The binder covered a largely helical surface of a tetratricopeptide repeat-containing protein from Salinibacillus kushneri, where exposed aliphatic and aromatic side chains lay among charged ones. The binder itself was a miniprotein of 66 residues. All structures and binding outcomes described here came from prediction, and none was measured.

Target sequence: MYALSFLGTFCLSLGQLDESISNYSRVIKLAEETNMLDIKASSLMGKGKVLFKKELYNESLLLTQESYEIFLSIGSDDYHLLLHNIASIKMKIGDIRESLKFFNKCLEYYEKHDMYFNKASLQVMNYTKN

Starting binder sequence: SSDDDDDDDDDDEDLAKIVKVLRALFQRALEIAKAQGDDRAYREIKRELDAFEKSGDPREYAEKFF

Predicted structure:
Amino acid sequence: MYALSFLGTFCLSLGQLDESISNYSRVIKLAEETNMLDIKASSLMGKGKVLFKKELYNESLLLTQESYEIFLSIGSDDYHLLLHNIASIKMKIGDIRESLKFFNKCLEYYEKHDMYFNKASLQVMNYTKN
Amino acid sequence: SSDDDDDDDDDDEDLAKIVKVLRALFQRALEIAKAQGDDRAYREIKRELDAFEKSGDPREYAEKFF
């Protein structure tokens, strides 16, 4: 399961979009079968990113919102990773007011937690270790 | 002002606000990279910010950064 998640991310970094989708979809199915909700949410987020790059914005939004809801439902702080993604998809769909709402949530979160977004990473970087 | 609620297309105003929020995110990232002495991260973030400022269109940013 983790190897397939790595391959999905790796293929995306190489621009192999269909292969990345295939790998994420396999992880999502396995995570559903094993009830591993945190892994399912992470893989939905990854697949949503690939769909966005394919300009499949409505499909991207569905998966990205599902990931966000799962992280909230299990009490994971990782929901914050989806704020930027949701805002970006909503902007492309033309829901500009909602896009602004989510970009503001993203900024508020990063300011509150001394974080910033790094494009080269799927993870938000935390520069304070106090 | 008129009795009409301003339900003109406010997308341009909201897009301008999005640009300001994105700029704030970039500037915060630059400050943190500089404070950490991470010269590679600083140069990468600066390059992306310069591209964003040249474009001026947050929808192009979303395609590129996402």

The binder's first helix ran along target Ile96, Leu100, Phe103 and Leu107. Its third helix lay against target His84, Ser88, Met91 and Lys92, and its last residue reached target Phe52. Each mutant was made from the template, meaning the best design up to that point, and compared with it.

## Mutant 1: Q27R + F66M

Binder Gln27 had no steady partner, while the terminal Phe66 rested against target Lys49, Phe52, Asn85, Ser88 and Ile89. The mutant scored above the starting design and became the template. Met66 kept all those partners except Ser88, and Arg27 found none. A flexible hydrophobic chain apparently could stand in for the ring, although neither mutation was tested alone.

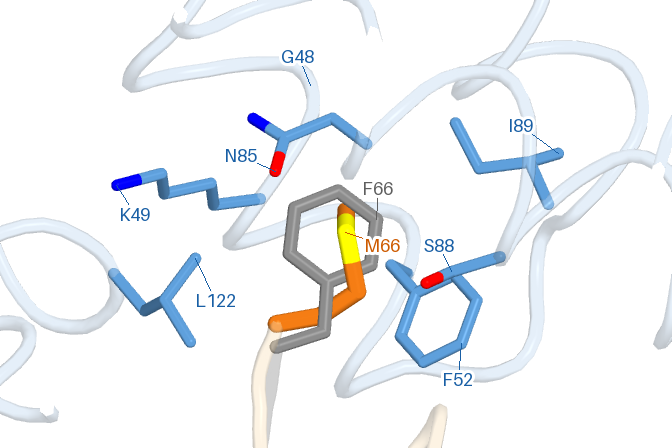
F66M beside target Lys49, Phe52, Asn85 and Ile89, with the old side chain in gray, the new in orange and target residues in blue. These views use one predicted model apiece and draw its polar contacts as dashes; the text follows the consensus of the predictions, so the two can differ.

## Mutant 2: E31A + I32A

In the binder's first helix, Glu31 made no lasting contact and Ile32 touched target Asp114, Met115 and Tyr116. Computed binding went up, and both mutations were carried forward. Neither alanine engaged the target steadily, so new contacts did not explain the gain; alanine's preference for helices may have contributed.

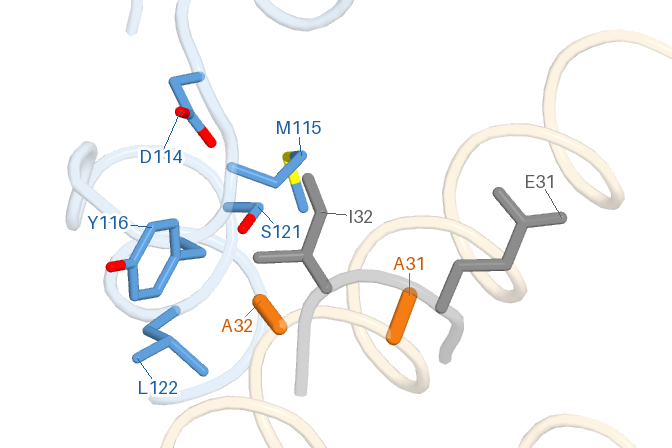
E31A + I32A near target Asp114, Met115 and Tyr116.

## Mutant 3: D10E + L22F

Binder Asp10 formed a salt bridge with target Arg97, and Leu22, midway along the first helix, lay against target Phe103. The result was a predicted loss. Glu10 lacked the bridge, Phe22 still met Phe103, and binder Arg28 lost its hydrogen bond to the backbone of target Tyr110. Either the missing charge pair or the bulkier ring could have been responsible.

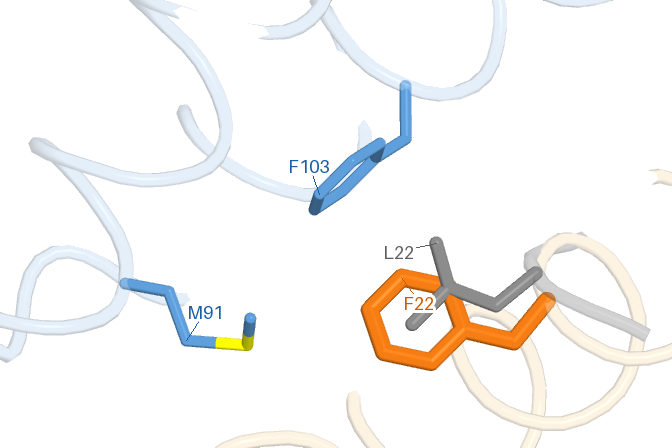
L22F with target Met91 and Phe103.

## Mutant 4: D14S + F65T

Binder Asp14 paired with target Arg97 and touched target Leu100, while Phe65, in the third helix, only grazed target His84. This mutant was a poorer predicted binder than the template. The binder shifted, with Ser14 against target Ile96 and Thr65 against target Lys119. Losing a salt bridge and a large hydrophobic group together may have loosened the original seating.

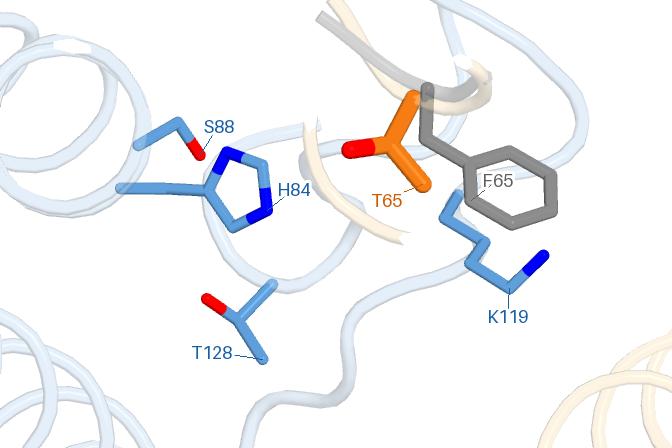
F65T with target His84, Ser88 and Lys119.

## Mutant 5: D11F + D14Y + Q36L

Along the first helix, Asp11 touched target Ile96, Asp14 bridged to target Arg97, and Gln36 brushed target Tyr116. Computed binding went down sharply. Phe11 stayed on Ile96, Tyr14 covered target Ile96, Arg97 and Leu100, and Leu36 reached target Asn118 and Leu122. The added packing seemingly failed to make up for removing two acidic groups near the arginine.

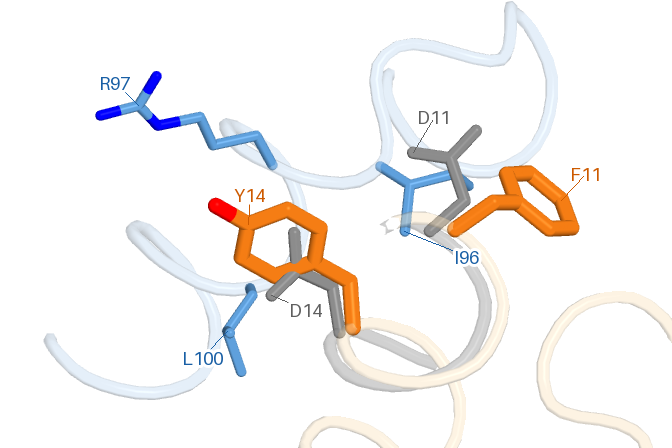
D11F + D14Y beside target Ile96, Arg97 and Leu100.

## Mutant 6: L15Y + V21N + E63Q

Binder Leu15 contacted target Ile96, Val21 sat against target Phe103 and Leu107, and Glu63 formed a salt bridge with target Lys92. The mutant scored far below the template. It could not be placed on the target with confidence, so its contacts were unknown. A polar amide facing hydrophobic residues was one plausible cause, alongside the larger residue at 15 and the lost charge at 63.

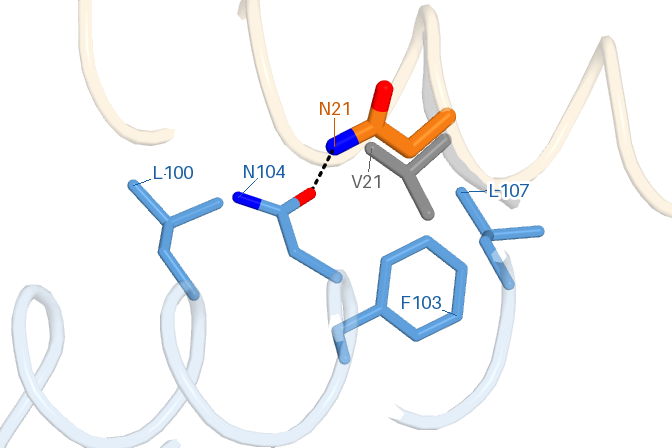
V21N among target Leu100, Phe103, Asn104 and Leu107.

## Mutant 7: L25F + E63I

In the first helix, Leu25 nestled against target Cys106, Leu107 and Tyr110; in the third, Glu63 paired with target Lys92. A large predicted loss followed. Phe25 exchanged Tyr110 for target Phe103, Ile63 merely skimmed target Phe52, and binder Ala24 parted from Leu107. The ring may have disturbed the helix's fit, and isoleucine could offer the lysine no opposite charge.

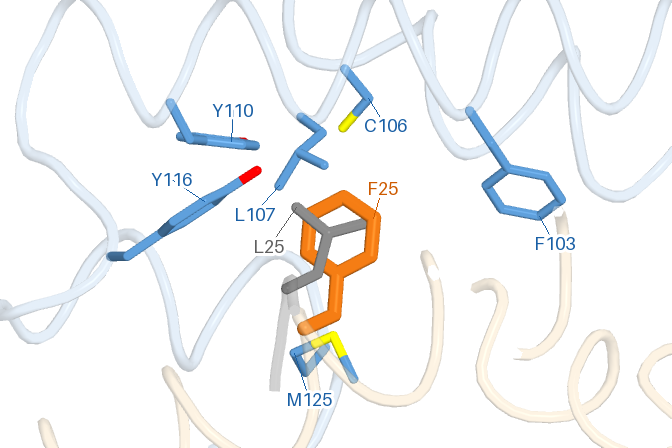
L25F with target Phe103, Cys106, Leu107 and Tyr110.

## Mutant 8: R28Y + A62V + E63D

Binder Arg28 touched target Tyr110 and Glu111 and hydrogen-bonded to the former's backbone. In the third helix, Ala62 met target Ser88 and Glu63 bridged to target Lys92. The combination was a better predicted binder and became the template. Tyr28 spread across target Leu107, Tyr110, Glu111 and Asp114, Val62 added target Met91 and Lys92, and Asp63 preserved the bridge. Broader packing with the charge pair intact probably helped, though no single mutation could be credited.

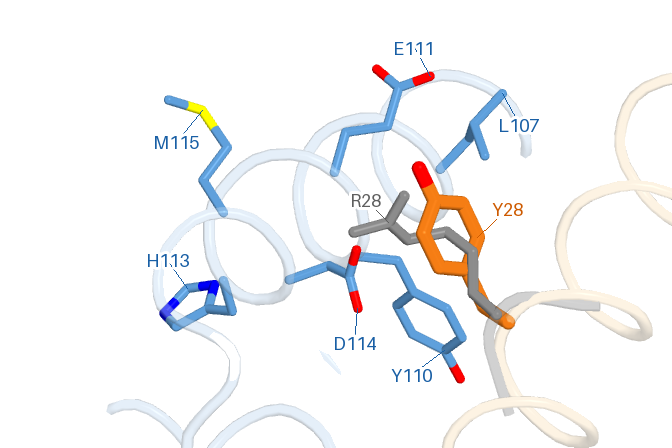
R28Y with target Leu107, Tyr110, Glu111 and Asp114.

## Mutant 9: K17Q + L22F

Binder Lys17 leaned on target Leu100, and Leu22 on target Phe103. The pair of mutations was expected to reduce affinity. Both new residues kept those partners, but binder Leu25 left target Leu107, and binder Tyr61 lost its hydrogen bond to target His84. Extra bulk at 22 may have been accommodated at the expense of other contacts.

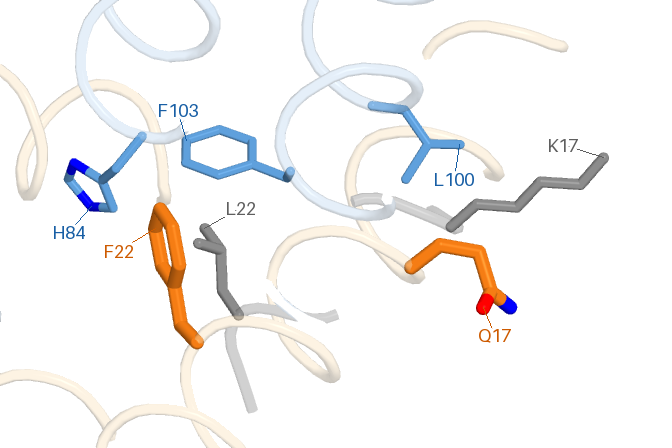
K17Q + L22F with target His84, Leu100 and Phe103.

## Mutant 10: L22F + A24P

Binder Leu22 and Ala24 touched target Phe103 and Leu107, respectively. Computed binding fell steeply. Both contacts survived, but the bond from binder Tyr61 to target His84 was again absent. Proline lacks the amide hydrogen needed within a helix, so backbone strain probably added to any cost of Phe22.

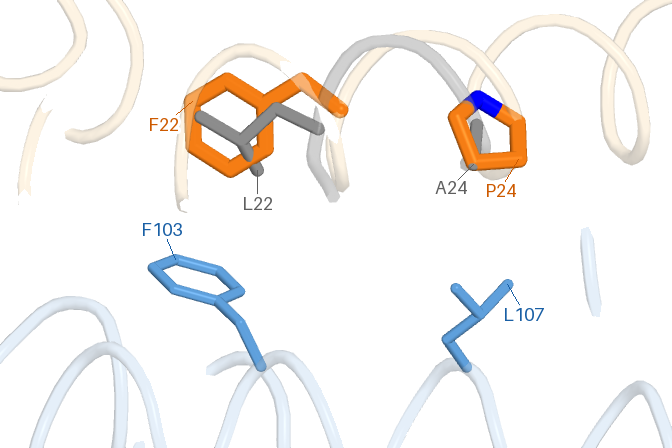
L22F + A24P opposite target Phe103 and Leu107.

## Mutant 11: A32I + D63Y

Binder Ala32 lay just within reach of target Ser121 and Leu122, and Asp63 paired with target Lys92. This mutant was a far poorer predicted binder. Ile32 met target Tyr110, while Tyr63 made only glancing contact with target Phe52. The broken salt bridge was a likely cause, although restoring isoleucine also undid part of mutant 2.

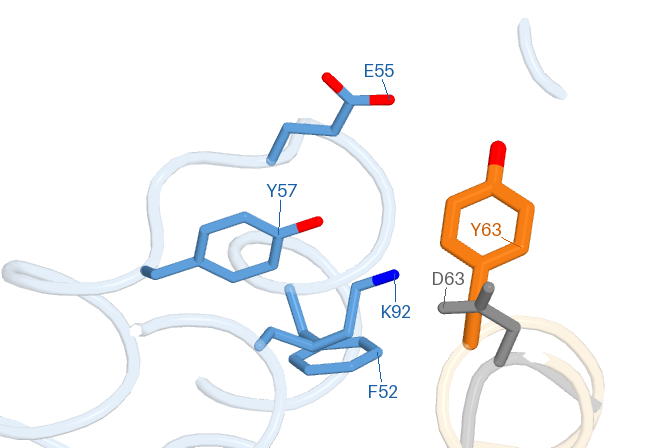
D63Y near target Phe52 and Lys92.

## Mutant 12: D14L + L22F + A29L

In the first helix, Asp14 engaged target Arg97 and Leu100, Leu22 met target Phe103, and Ala29 touched target Met125. The predicted loss was large. Leu14 lay against target Ile96 and Arg97 without a salt bridge, Phe22 remained on Phe103, and Leu29 had no steady partner. Binder Tyr61 also lost its bond to target His84. The larger side chains may have fitted poorly together, but their effects could not be separated.

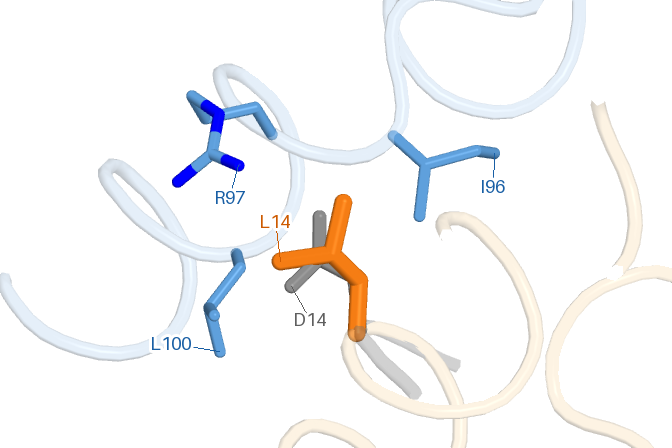
D14L with target Ile96, Arg97 and Leu100.

## Mutant 13: D5S + Q36A + E53L

Asp5 in the first helix and Glu53 in the second had no lasting target contacts, and binder Gln36 scarcely reached target Leu122. Computed binding was essentially unchanged, and the template was retained. None of the replacements engaged the target steadily, suggesting that these positions contributed little to recognition.

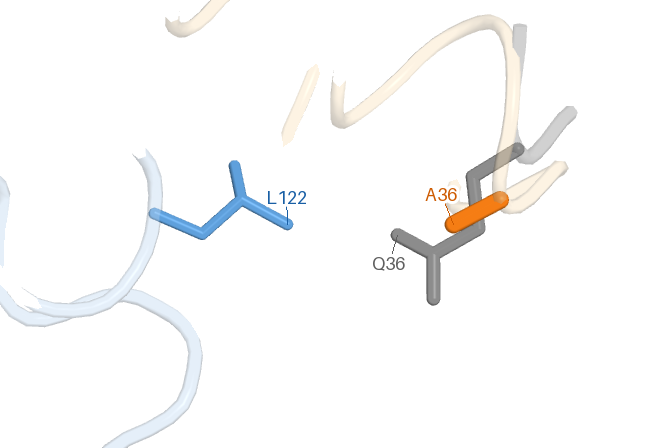
Q36A near target Leu122.

## Mutant 14: D10E + D14L

Binder Asp10 had no steady partner in this template, whereas Asp14 bridged to target Arg97 and touched target Leu100. The mutant scored about level with the template and was not adopted. Leu14 rested on target Ile96 and Arg97, and Glu10 now formed the salt bridge. An acid one helical turn away may have compensated for the charge removed at 14.

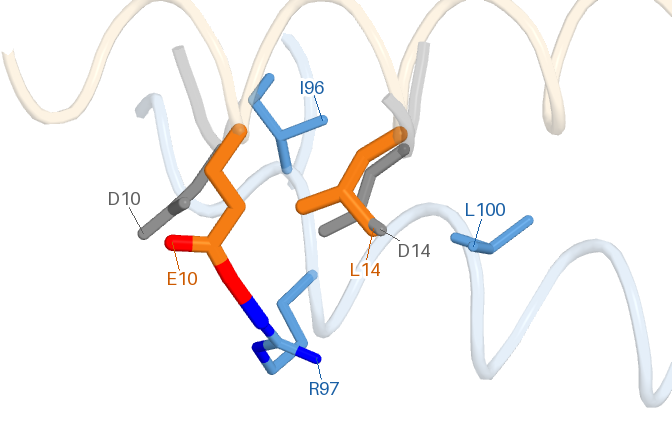
D10E + D14L beside target Ile96, Arg97 and Leu100.

## Mutant 15: D14L + K17Q + L22F

Binder Asp14 paired with target Arg97, Lys17 touched target Leu100, and Leu22 adjoined target Phe103. Together the mutations were expected to reduce affinity greatly. The new residues kept those neighbours, but the salt bridge disappeared, as did contacts from binder Asp11, Leu25 and Tyr61 to target Ile96, Cys106 and His84, respectively. The loss exceeded that of mutant 9, which lacked only D14L, suggesting that leucine was costly here without a substitute bridge.

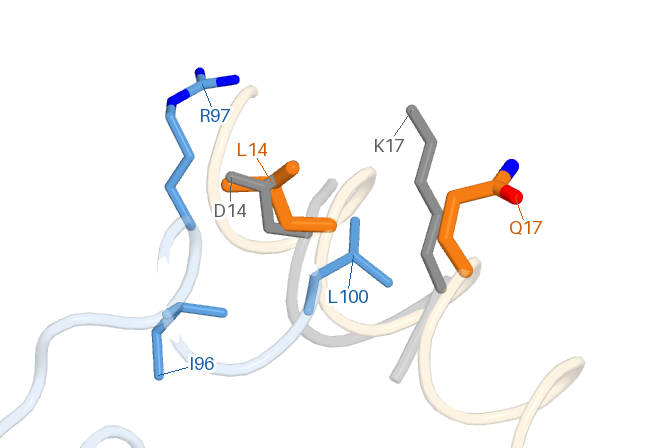
D14L + K17Q with target Ile96, Arg97 and Leu100.

## Mutant 16: D14V + A32Y

Binder Asp14 contacted target Arg97 and Leu100, while Ala32 grazed target Ser121 and Leu122. There was no clear predicted gain or loss, and the template stood. Val14 touched target Ile96, Arg97 and Leu100, and Tyr32 reached target Phe117. Arg97 acquired a salt bridge from binder Asp11 and a backbone hydrogen bond with binder Asp9, so neighbouring residues may again have compensated.

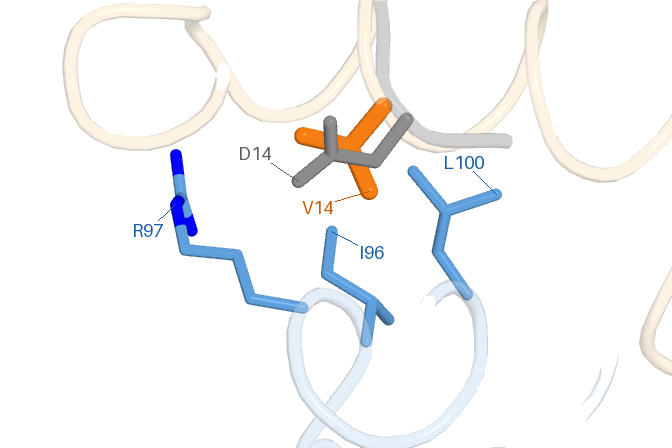
D14V against target Ile96, Arg97 and Leu100.

## The final design and the target's preferences

Mutant 8 was the best design overall and a far better predicted binder than the start, with a confidently modelled interface. It carried Q27R + R28Y + E31A + I32A + A62V + E63D + F66M.

Final binder sequence: SSDDDDDDDDDDEDLAKIVKVLRALFRYALAAAKAQGDDRAYREIKRELDAFEKSGDPREYVDKFM

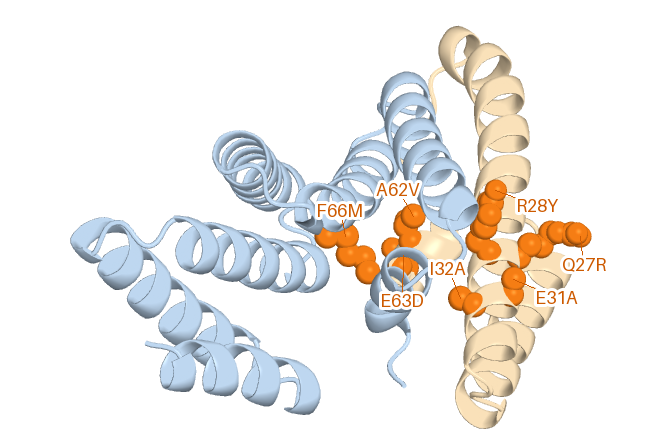
The whole final complex, with the target in pale blue, the binder in pale orange and side chains differing from the start as orange spheres.

The predictions favored an aliphatic face on the first helix, with Leu15, Ile18, Val21, Leu22 and Leu25 covering the target's hydrophobic strip from Ile96 to Tyr110, followed by Tyr28 and alanines at 31 and 32. Toward the binder's end, they favored Tyr61 hydrogen-bonded to target His84, a compact hydrophobic Val62 against target Ser88 and Met91, and Met66 against target Phe52 and Ile89. They also favored acidic partners for two basic target residues: Asp or Glu at binder position 63 for Lys92, and an acid at 14, or nearby at 10 or 11, for Arg97.

Predicted losses accompanied phenylalanine at binder position 22 or 25, asparagine at 21, proline at 24 and every uncharged replacement tried at 63. Each came with other mutations, so the case for avoiding them was strongest where the pattern recurred, with Phe22 and with the loss of the acid at 63.